# Variants of a helical minibinder against a beta-hydroxyacyl-ACP dehydratase

The target was a beta-hydroxyacyl-ACP dehydratase from Planctomycetota. Its site comprised a helix bearing both hydrophobic and charged side chains, the neighbouring strands, and loops that included segments near both ends of the chain.

Target sequence: MGQPMKFDLIDHVIEQTDDRIIAVKTVTLAEEYLQDHFPTYPVLPGVLMIETLVQAARRLLTKATGNPRLVLGEVKALRYGQFVKPGEALRVEVAYLGVDADGHHRCKGIGHVIRAGEATRSETAAVTGRFTLRPVLAGPKRTSG

The starting binder had 75 residues in three helices: MTLEEIAEDLLERAYKYWEESGDDEPYLFAYQLKTMFKENAEGNPKMEKELAFWFKEFARFLAYLEEELAEERNQ

Computed backbone of the complex, before any changes:
């Protein structure tokens, strides 16, 4: 019964190595929260583009570190270049660059649009950025009850 | 409430939900929204507007989860 994240955005992992992951999020009109809450803006929001990168990074780093509860720590150099529309997909690539002295896992992410009916990604990125993942600092306390 | 205050409120509520349900996914997402706001929204009106919208939508989703948990406890 322990369901993982209900916001799981990753539809398919194309490739995963020790320090890199490539994954895909398809965008459909059937995504109820986007359709219900963004009726006049039917594109993958930038916030979800970053979340897709983070979820891909979390999958990569859960395997590398054994910790499934890595959270977004910092985001730098965030840029958006293209919309991702219903019928298209966001192909994300995350490279793991190592851990710093504070225990923050540094990542570089890029996402490209896969247009409907095309096998290859667009040349211009939809999103790029650098970010860190780190262990969650607090969890439930057993005595607060 | 300011957007920063809303972000902190949502994070606290998601933490309580984690404590009571064992489900940390809302907390991980709330943390994402807070981080995006603090690191990227100031001086970026498009991102600030998108984050304000997502704080509102996440608050609705979190309220739904809180109501489901309360119903389970009444059984």
């Amino acid at each position: 019964m322990g369901q993982p994240m209900k916001f799981d955005l990753i539809d398919h992992v194309i490739e995963q190595t020790d320090d890199r992951i490539i994954a895909v999020k398809t965008v459909t009109l059937a995504e109820e929260y986007l359709q219900d809450h963004f009726p006049t803006y039917p594109v993958l929001p930038g916030v979800l583009m970053i979340e897709t990168l983070v979820q891909a990074a979390r999958r990569l780093l859960t395997k590398a570190t054994g910790n499934p509860r890595l959270v977004l720590g910092e985001v730098k150099a965030l840029r958006y270049g293209q919309f991702v529309k219903p019928g298209e997909a966001l192909r994300v690539e995350v490279a793991y660059l190592g851990v710093d002295a504070d225990g923050h896992h540094r990542c570089k992410g890029i996402g490209h649009v896969i247009r409907a009916g095309e096998a290859t990604r667009s040349e211009t990125a939809a999103v790029t950025g650098r970010f860190t993942l780190r262990p969650v600092l607090a969890g439930p306390k057993r005595t607060s009850g | 409430m300011t957007l920063e205050e809303i972000a902190e409120d949502l994070l606290e509520r998601a933490y309580k939900y984690w404590e009571e349900s064992g489900d940390d996914e809302p907390y991980l997402f709330a943390y994402q929204l807070k981080t995006m706001f603090k690191e990227n929204a100031e001086g970026n009106p498009k991102m600030e507007k998108e984050l304000a919208f997502w704080f509102k939508e996440f608050a609705r989703f979190l309220a739904y989860l809180e109501e489901e948990l309360a119903e389970e406890r009444n059984q």

All structures and changes in binding described here were computed, not measured. Each mutant was made from, and compared with, the incumbent, the best design up to that point.

## 1. Asn40Phe

Asn40Phe, in the binder's second helix, ranked higher than the start and became the incumbent. The asparagine had only grazed target Val75 and Leu78, whereas the phenylalanine rested against Ile50 and Leu78. A ring probably suited this hydrophobic patch better than a small amide, although the binder also shifted on the target.

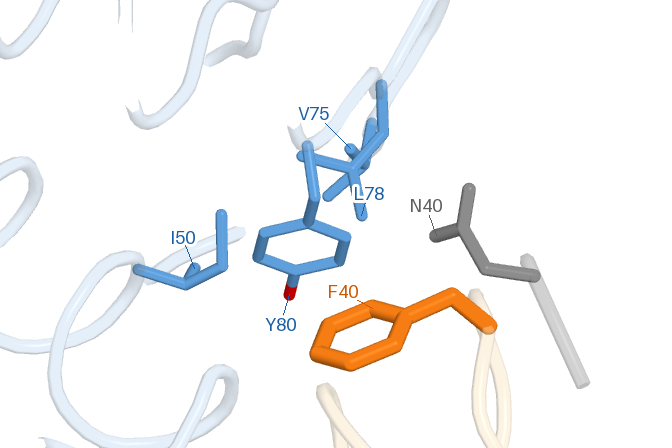
Asn40Phe, with the old side chain gray, the new one orange, and target Ile50, Val75, Leu78 and Tyr80 blue. These views use one predicted model apiece and draw its polar contacts as dashes; the text counts only contacts that most of the models share.

## 2. Tyr15Pro

Tyr15Pro was a far poorer predicted binder. The tyrosine, in the first helix, had lain against target Gly139 and Pro140, and the mutant could not be placed reliably. Proline lacks the backbone hydrogen that a helix needs, so it may have disturbed the fold as well.

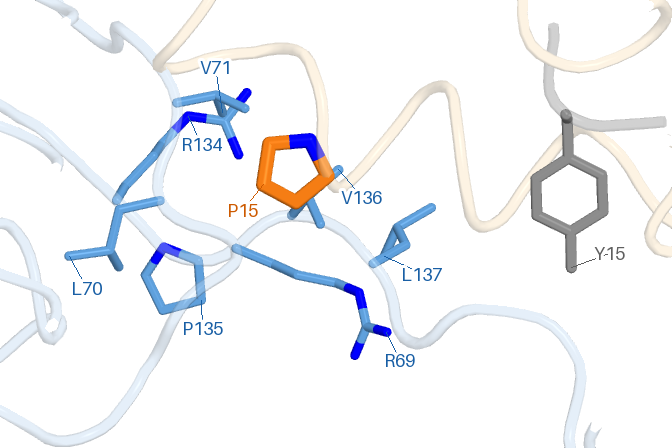
Tyr15Pro laid onto the earlier pose, near target Arg69 to Val71 and Arg134 to Leu137.

## 3. Gln32Asp

Predicted affinity was much higher with Gln32Asp, which was carried forward. In the middle of the second helix, the glutamine had hydrogen-bonded to target Glu51. Aspartate instead formed a salt bridge with target Arg58 and a hydrogen bond to the backbone of Leu72. These apparently outweighed the cost of bringing a negative charge close to Glu51.

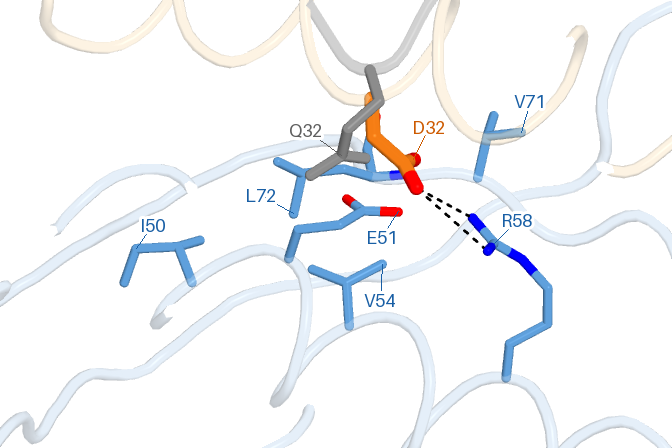
Gln32Asp among target Glu51, Val54, Arg58 and Leu72.

## 4. Phe29Asn and Lys56Trp

Together, Phe29Asn and Lys56Trp ranked far lower. Binder Phe29 had sat against target Met5, Phe7, Leu9 and Glu51, while binder Lys56 had no consistent partner. The mutant gave no trustworthy complex. Loss of the ring was the likelier cause, but the changes were not tested separately.

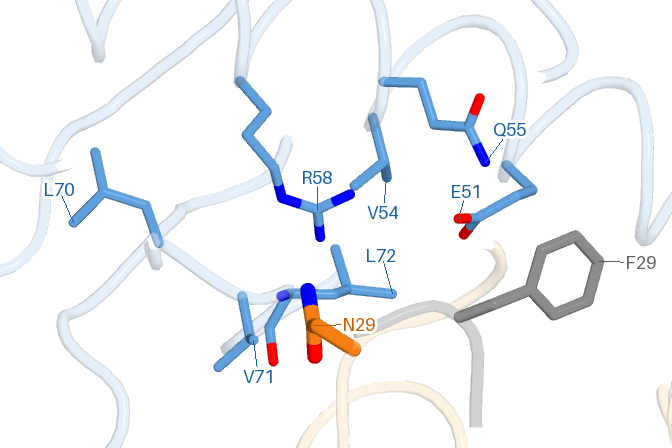
Phe29Asn laid onto the earlier pose, near target Glu51, Val54, Gln55 and Arg58.

## 5. Leu51Phe and Phe61Ser

Leu51Phe with Phe61Ser, both in the third helix, was predicted to bind better, and both joined the incumbent. Binder position 51 touched target Val47 before and after. The serine kept the old ring's contacts with target Pro4, Met5 and Phe7 and added a hydrogen bond to the Met5 backbone, while binder Arg60 gained one to the backbone of target Gln3. These bonds may have helped, but neither change could be credited alone.

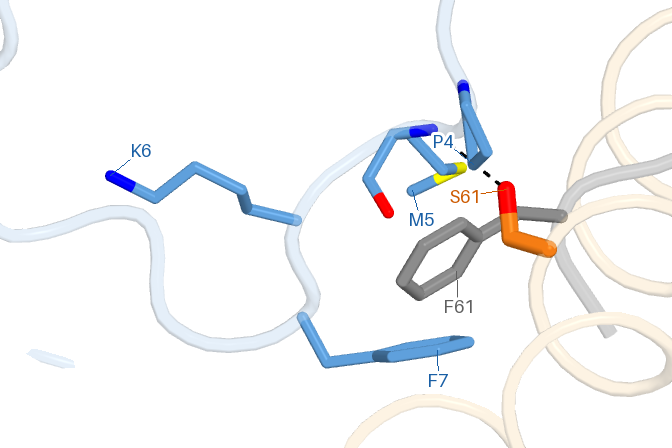
Phe61Ser beside target Pro4, Met5, Lys6 and Phe7.

## 6. Phe53Asn

Phe53Asn left predicted affinity about the same and was not kept. Both side chains reached from the third helix to target His37, suggesting that this contact did not need an aromatic ring.

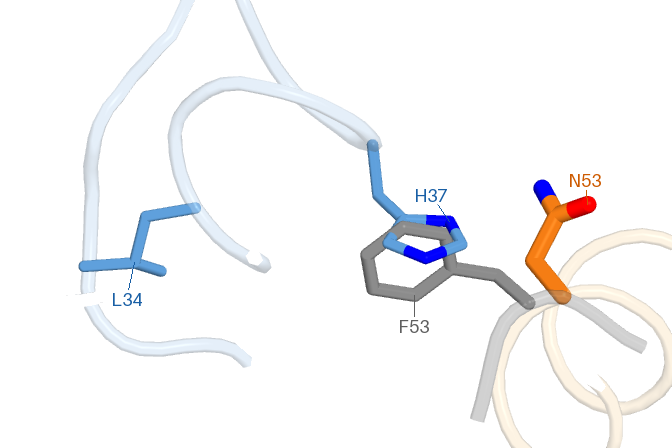
Phe53Asn near target Leu34 and His37.

## 7. Asp32Leu

Asp32Leu was strongly disfavored by the calculation. Leucine made contact with target Ile50, Glu51, Val54 and Leu72, but gave up the Arg58 salt bridge and the Leu72 backbone hydrogen bond, and the binder moved. Added hydrophobic contact and relief of the charge repulsion evidently could not compensate.

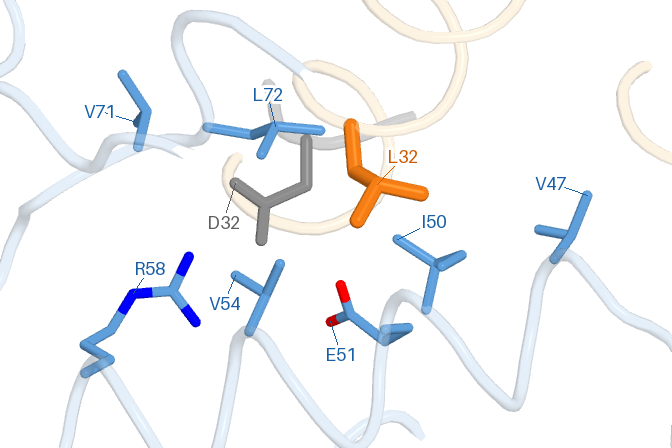
Asp32Leu among target Ile50, Glu51, Val54, Arg58 and Leu72.

## 8. Asp32Glu

Asp32Glu ranked lower than the incumbent. Glutamate preserved the bonds to target Arg58 and Leu72, and also touched Val54. However, binder Thr35 lost its own hydrogen bond to the Leu72 backbone, and binder Met36 lost contact with target Glu51. The extra methylene probably disturbed the fit of these neighbours.

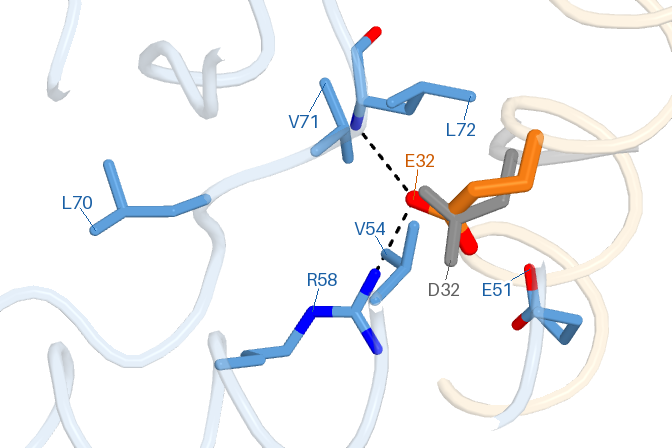
Asp32Glu with target Glu51, Val54, Arg58 and Leu72.

## 9. Asp24Tyr

Asp24Tyr, at the beginning of the second helix, was predicted to bind worse. A salt bridge with target Arg69 gave way to packing against Pro68 and Arg69. On this loop, a matching charge seemed to be worth more than a larger surface.

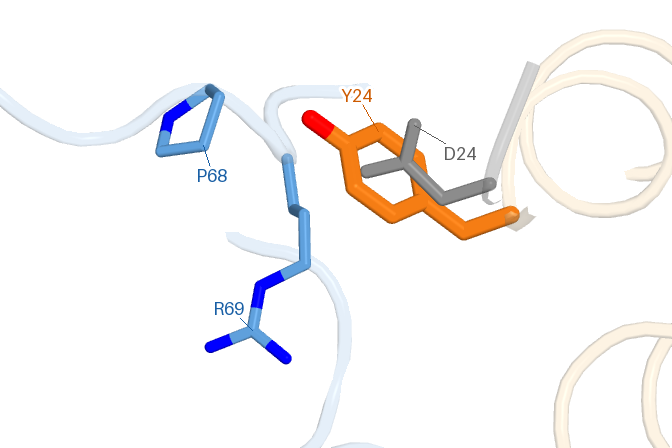
Asp24Tyr beside target Pro68 and Arg69.

## 10. Asp32Tyr and Phe40Trp

Combining Asp32Tyr with Phe40Trp gave a much poorer predicted binder. Tyrosine hydrogen-bonded to the backbone of target Val47 and Glu51, but the Arg58 salt bridge and the hydrogen bonds to Leu72 disappeared. Tryptophan kept target Leu78 while exchanging Ile50 and Val75 for Tyr80. Given Asp32Leu, losing the aspartate could have sufficed, leaving the tryptophan's effect unknown.

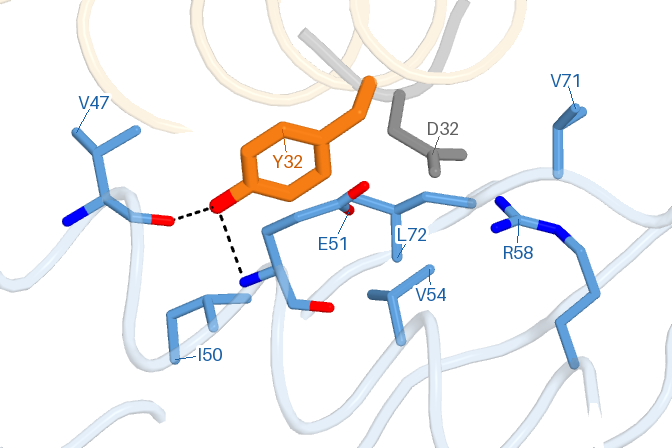
Asp32Tyr among target Val47, Glu51, Arg58 and Leu72.

## 11. Glu19Asp

Glu19Asp ranked about level with the incumbent, which stayed. This first-helix glutamate had no lasting contact, and aspartate merely brushed target Arg142, so there was presumably little to gain or lose.

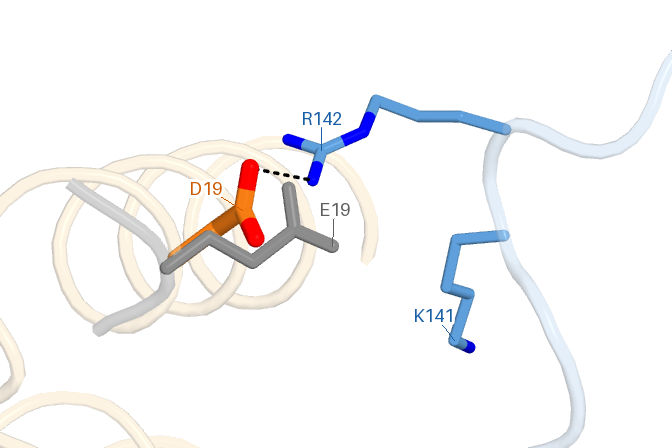
Glu19Asp near target Lys141 and Arg142.

## 12. Tyr64Phe

Tyr64Phe made no appreciable difference to predicted binding and was set aside. Either ring, late in the third helix, lay against target Pro4, so the hydroxyl appeared dispensable.

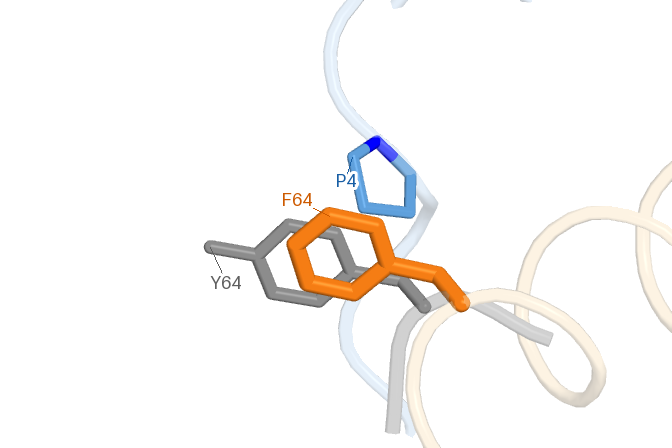
Tyr64Phe beside target Pro4.

## 13. Trp54Phe

Trp54Phe was predicted to bind about as well as the incumbent and did not replace it. The smaller ring still reached from the third helix to target Pro45, Val47 and Leu48, and apparently covered this hydrophobic surface adequately.

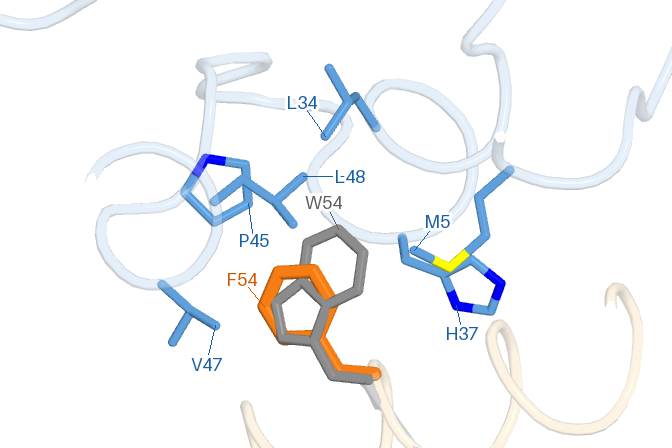
Trp54Phe with target Pro45, Val47 and Leu48.

## 14. Glu39Arg

The calculation neither favored nor disfavored Glu39Arg, and the glutamate stayed. It had skimmed the target strand from Gly73 to Val75, and arginine only skimmed Val75. Such marginal contact probably explained why a charge reversal was tolerated.

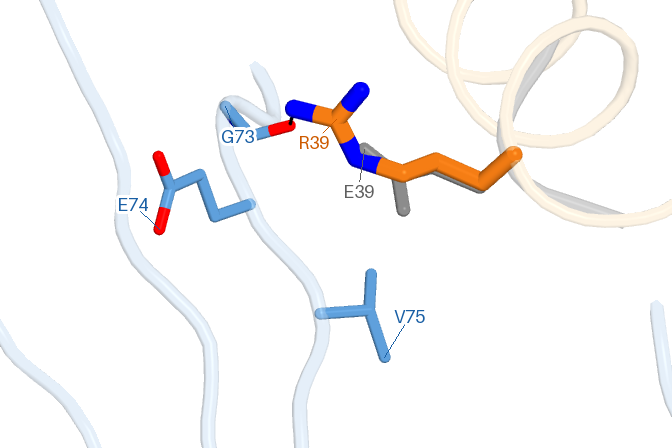
Glu39Arg alongside target Gly73, Glu74 and Val75.

## 15. Tyr31Glu and Phe53Ile

Tyr31Glu with Phe53Ile ranked about the same, and neither was adopted. The tyrosine had touched target Val71 and Val136 and hydrogen-bonded to the Leu137 backbone. Glutamate retained Val71 and formed a salt bridge with target Arg134, while isoleucine kept target His37 and added Phe38. Gains and losses may have balanced.

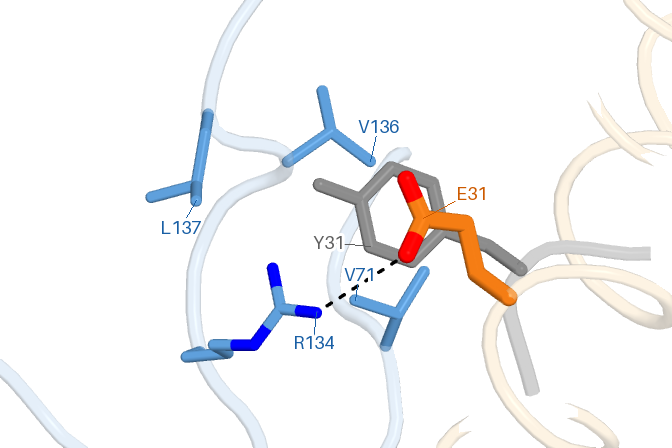
Tyr31Glu among target Val71, Arg134, Val136 and Leu137.

## 16. Glu19His and Asp32Glu

Predicted affinity was lower for Glu19His with Asp32Glu. Neither residue at binder position 19 engaged the target consistently. The new glutamate again reached target Arg58, and again binder Thr35 lost its hydrogen bond to target Leu72. Since Asp32Glu alone had also ranked lower, it was the probable cause.

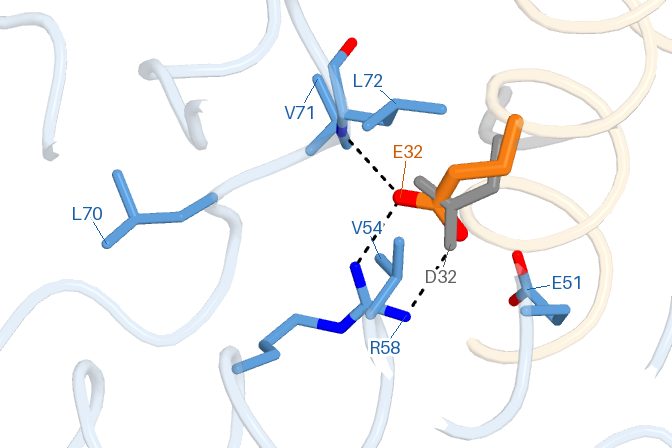
Asp32Glu with target Glu51, Arg58, Val71 and Leu72.

## 17. Leu28Glu and Phe29Lys

Leu28Glu with Phe29Lys was predicted to bind far worse. The leucine had leaned on target Arg58 and Arg69; glutamate formed a salt bridge with the former but left the latter. Lysine hydrogen-bonded to the backbone of target Lys6 but lost the ring's contacts with Met5 and Leu9. As in mutant 4, losing hydrophobic packing at binder position 29 was a plausible cause, though it was not isolated.

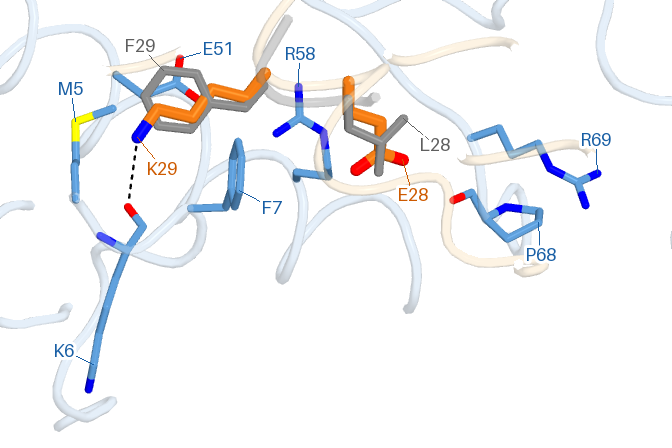
Leu28Glu and Phe29Lys near target Met5, Lys6, Phe7, Glu51, Arg58 and Arg69.

## The final design and what this target wants

The best design was mutant 5, which carried Gln32Asp, Asn40Phe, Leu51Phe and Phe61Ser. It ranked far higher than the start, and its interface was predicted with confidence.

Final sequence: MTLEEIAEDLLERAYKYWEESGDDEPYLFAYDLKTMFKEFAEGNPKMEKEFAFWFKEFARSLAYLEEELAEERNQ

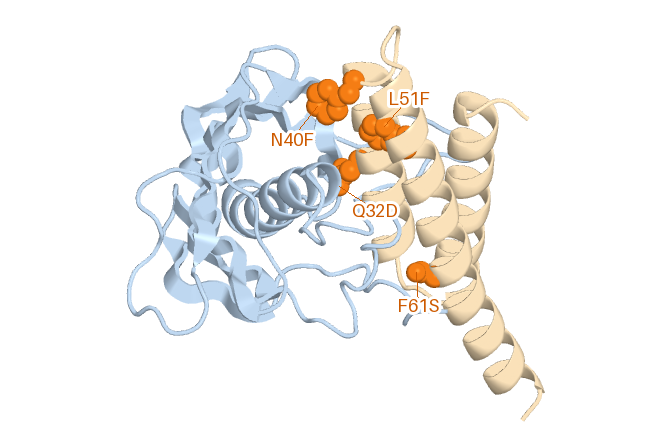
The final complex, with the target pale blue, the binder pale orange, and side chains that differ from the start as orange spheres.

The predictions favored an interface centred on the binder's second helix. The clearest preference was for aspartate at position 32, which paired with target Arg58 and bonded to the Leu72 backbone alongside binder Thr35. They also favored aspartate at 24 facing target Arg69, phenylalanine at 40 on target Ile50 and Leu78, and probably phenylalanine at 29 against the target's N-terminal segment. In the binder's third helix, Phe51 and Ser61 were favored as a pair, and either tryptophan or phenylalanine served at 54.

Binder positions 19, 31, 39, 53 and 64 tolerated the changes tried. The predictions argued against a longer or uncharged side chain at 32, tyrosine at 24, proline at 15 and, on the evidence of double mutants alone, a polar or charged residue at 29.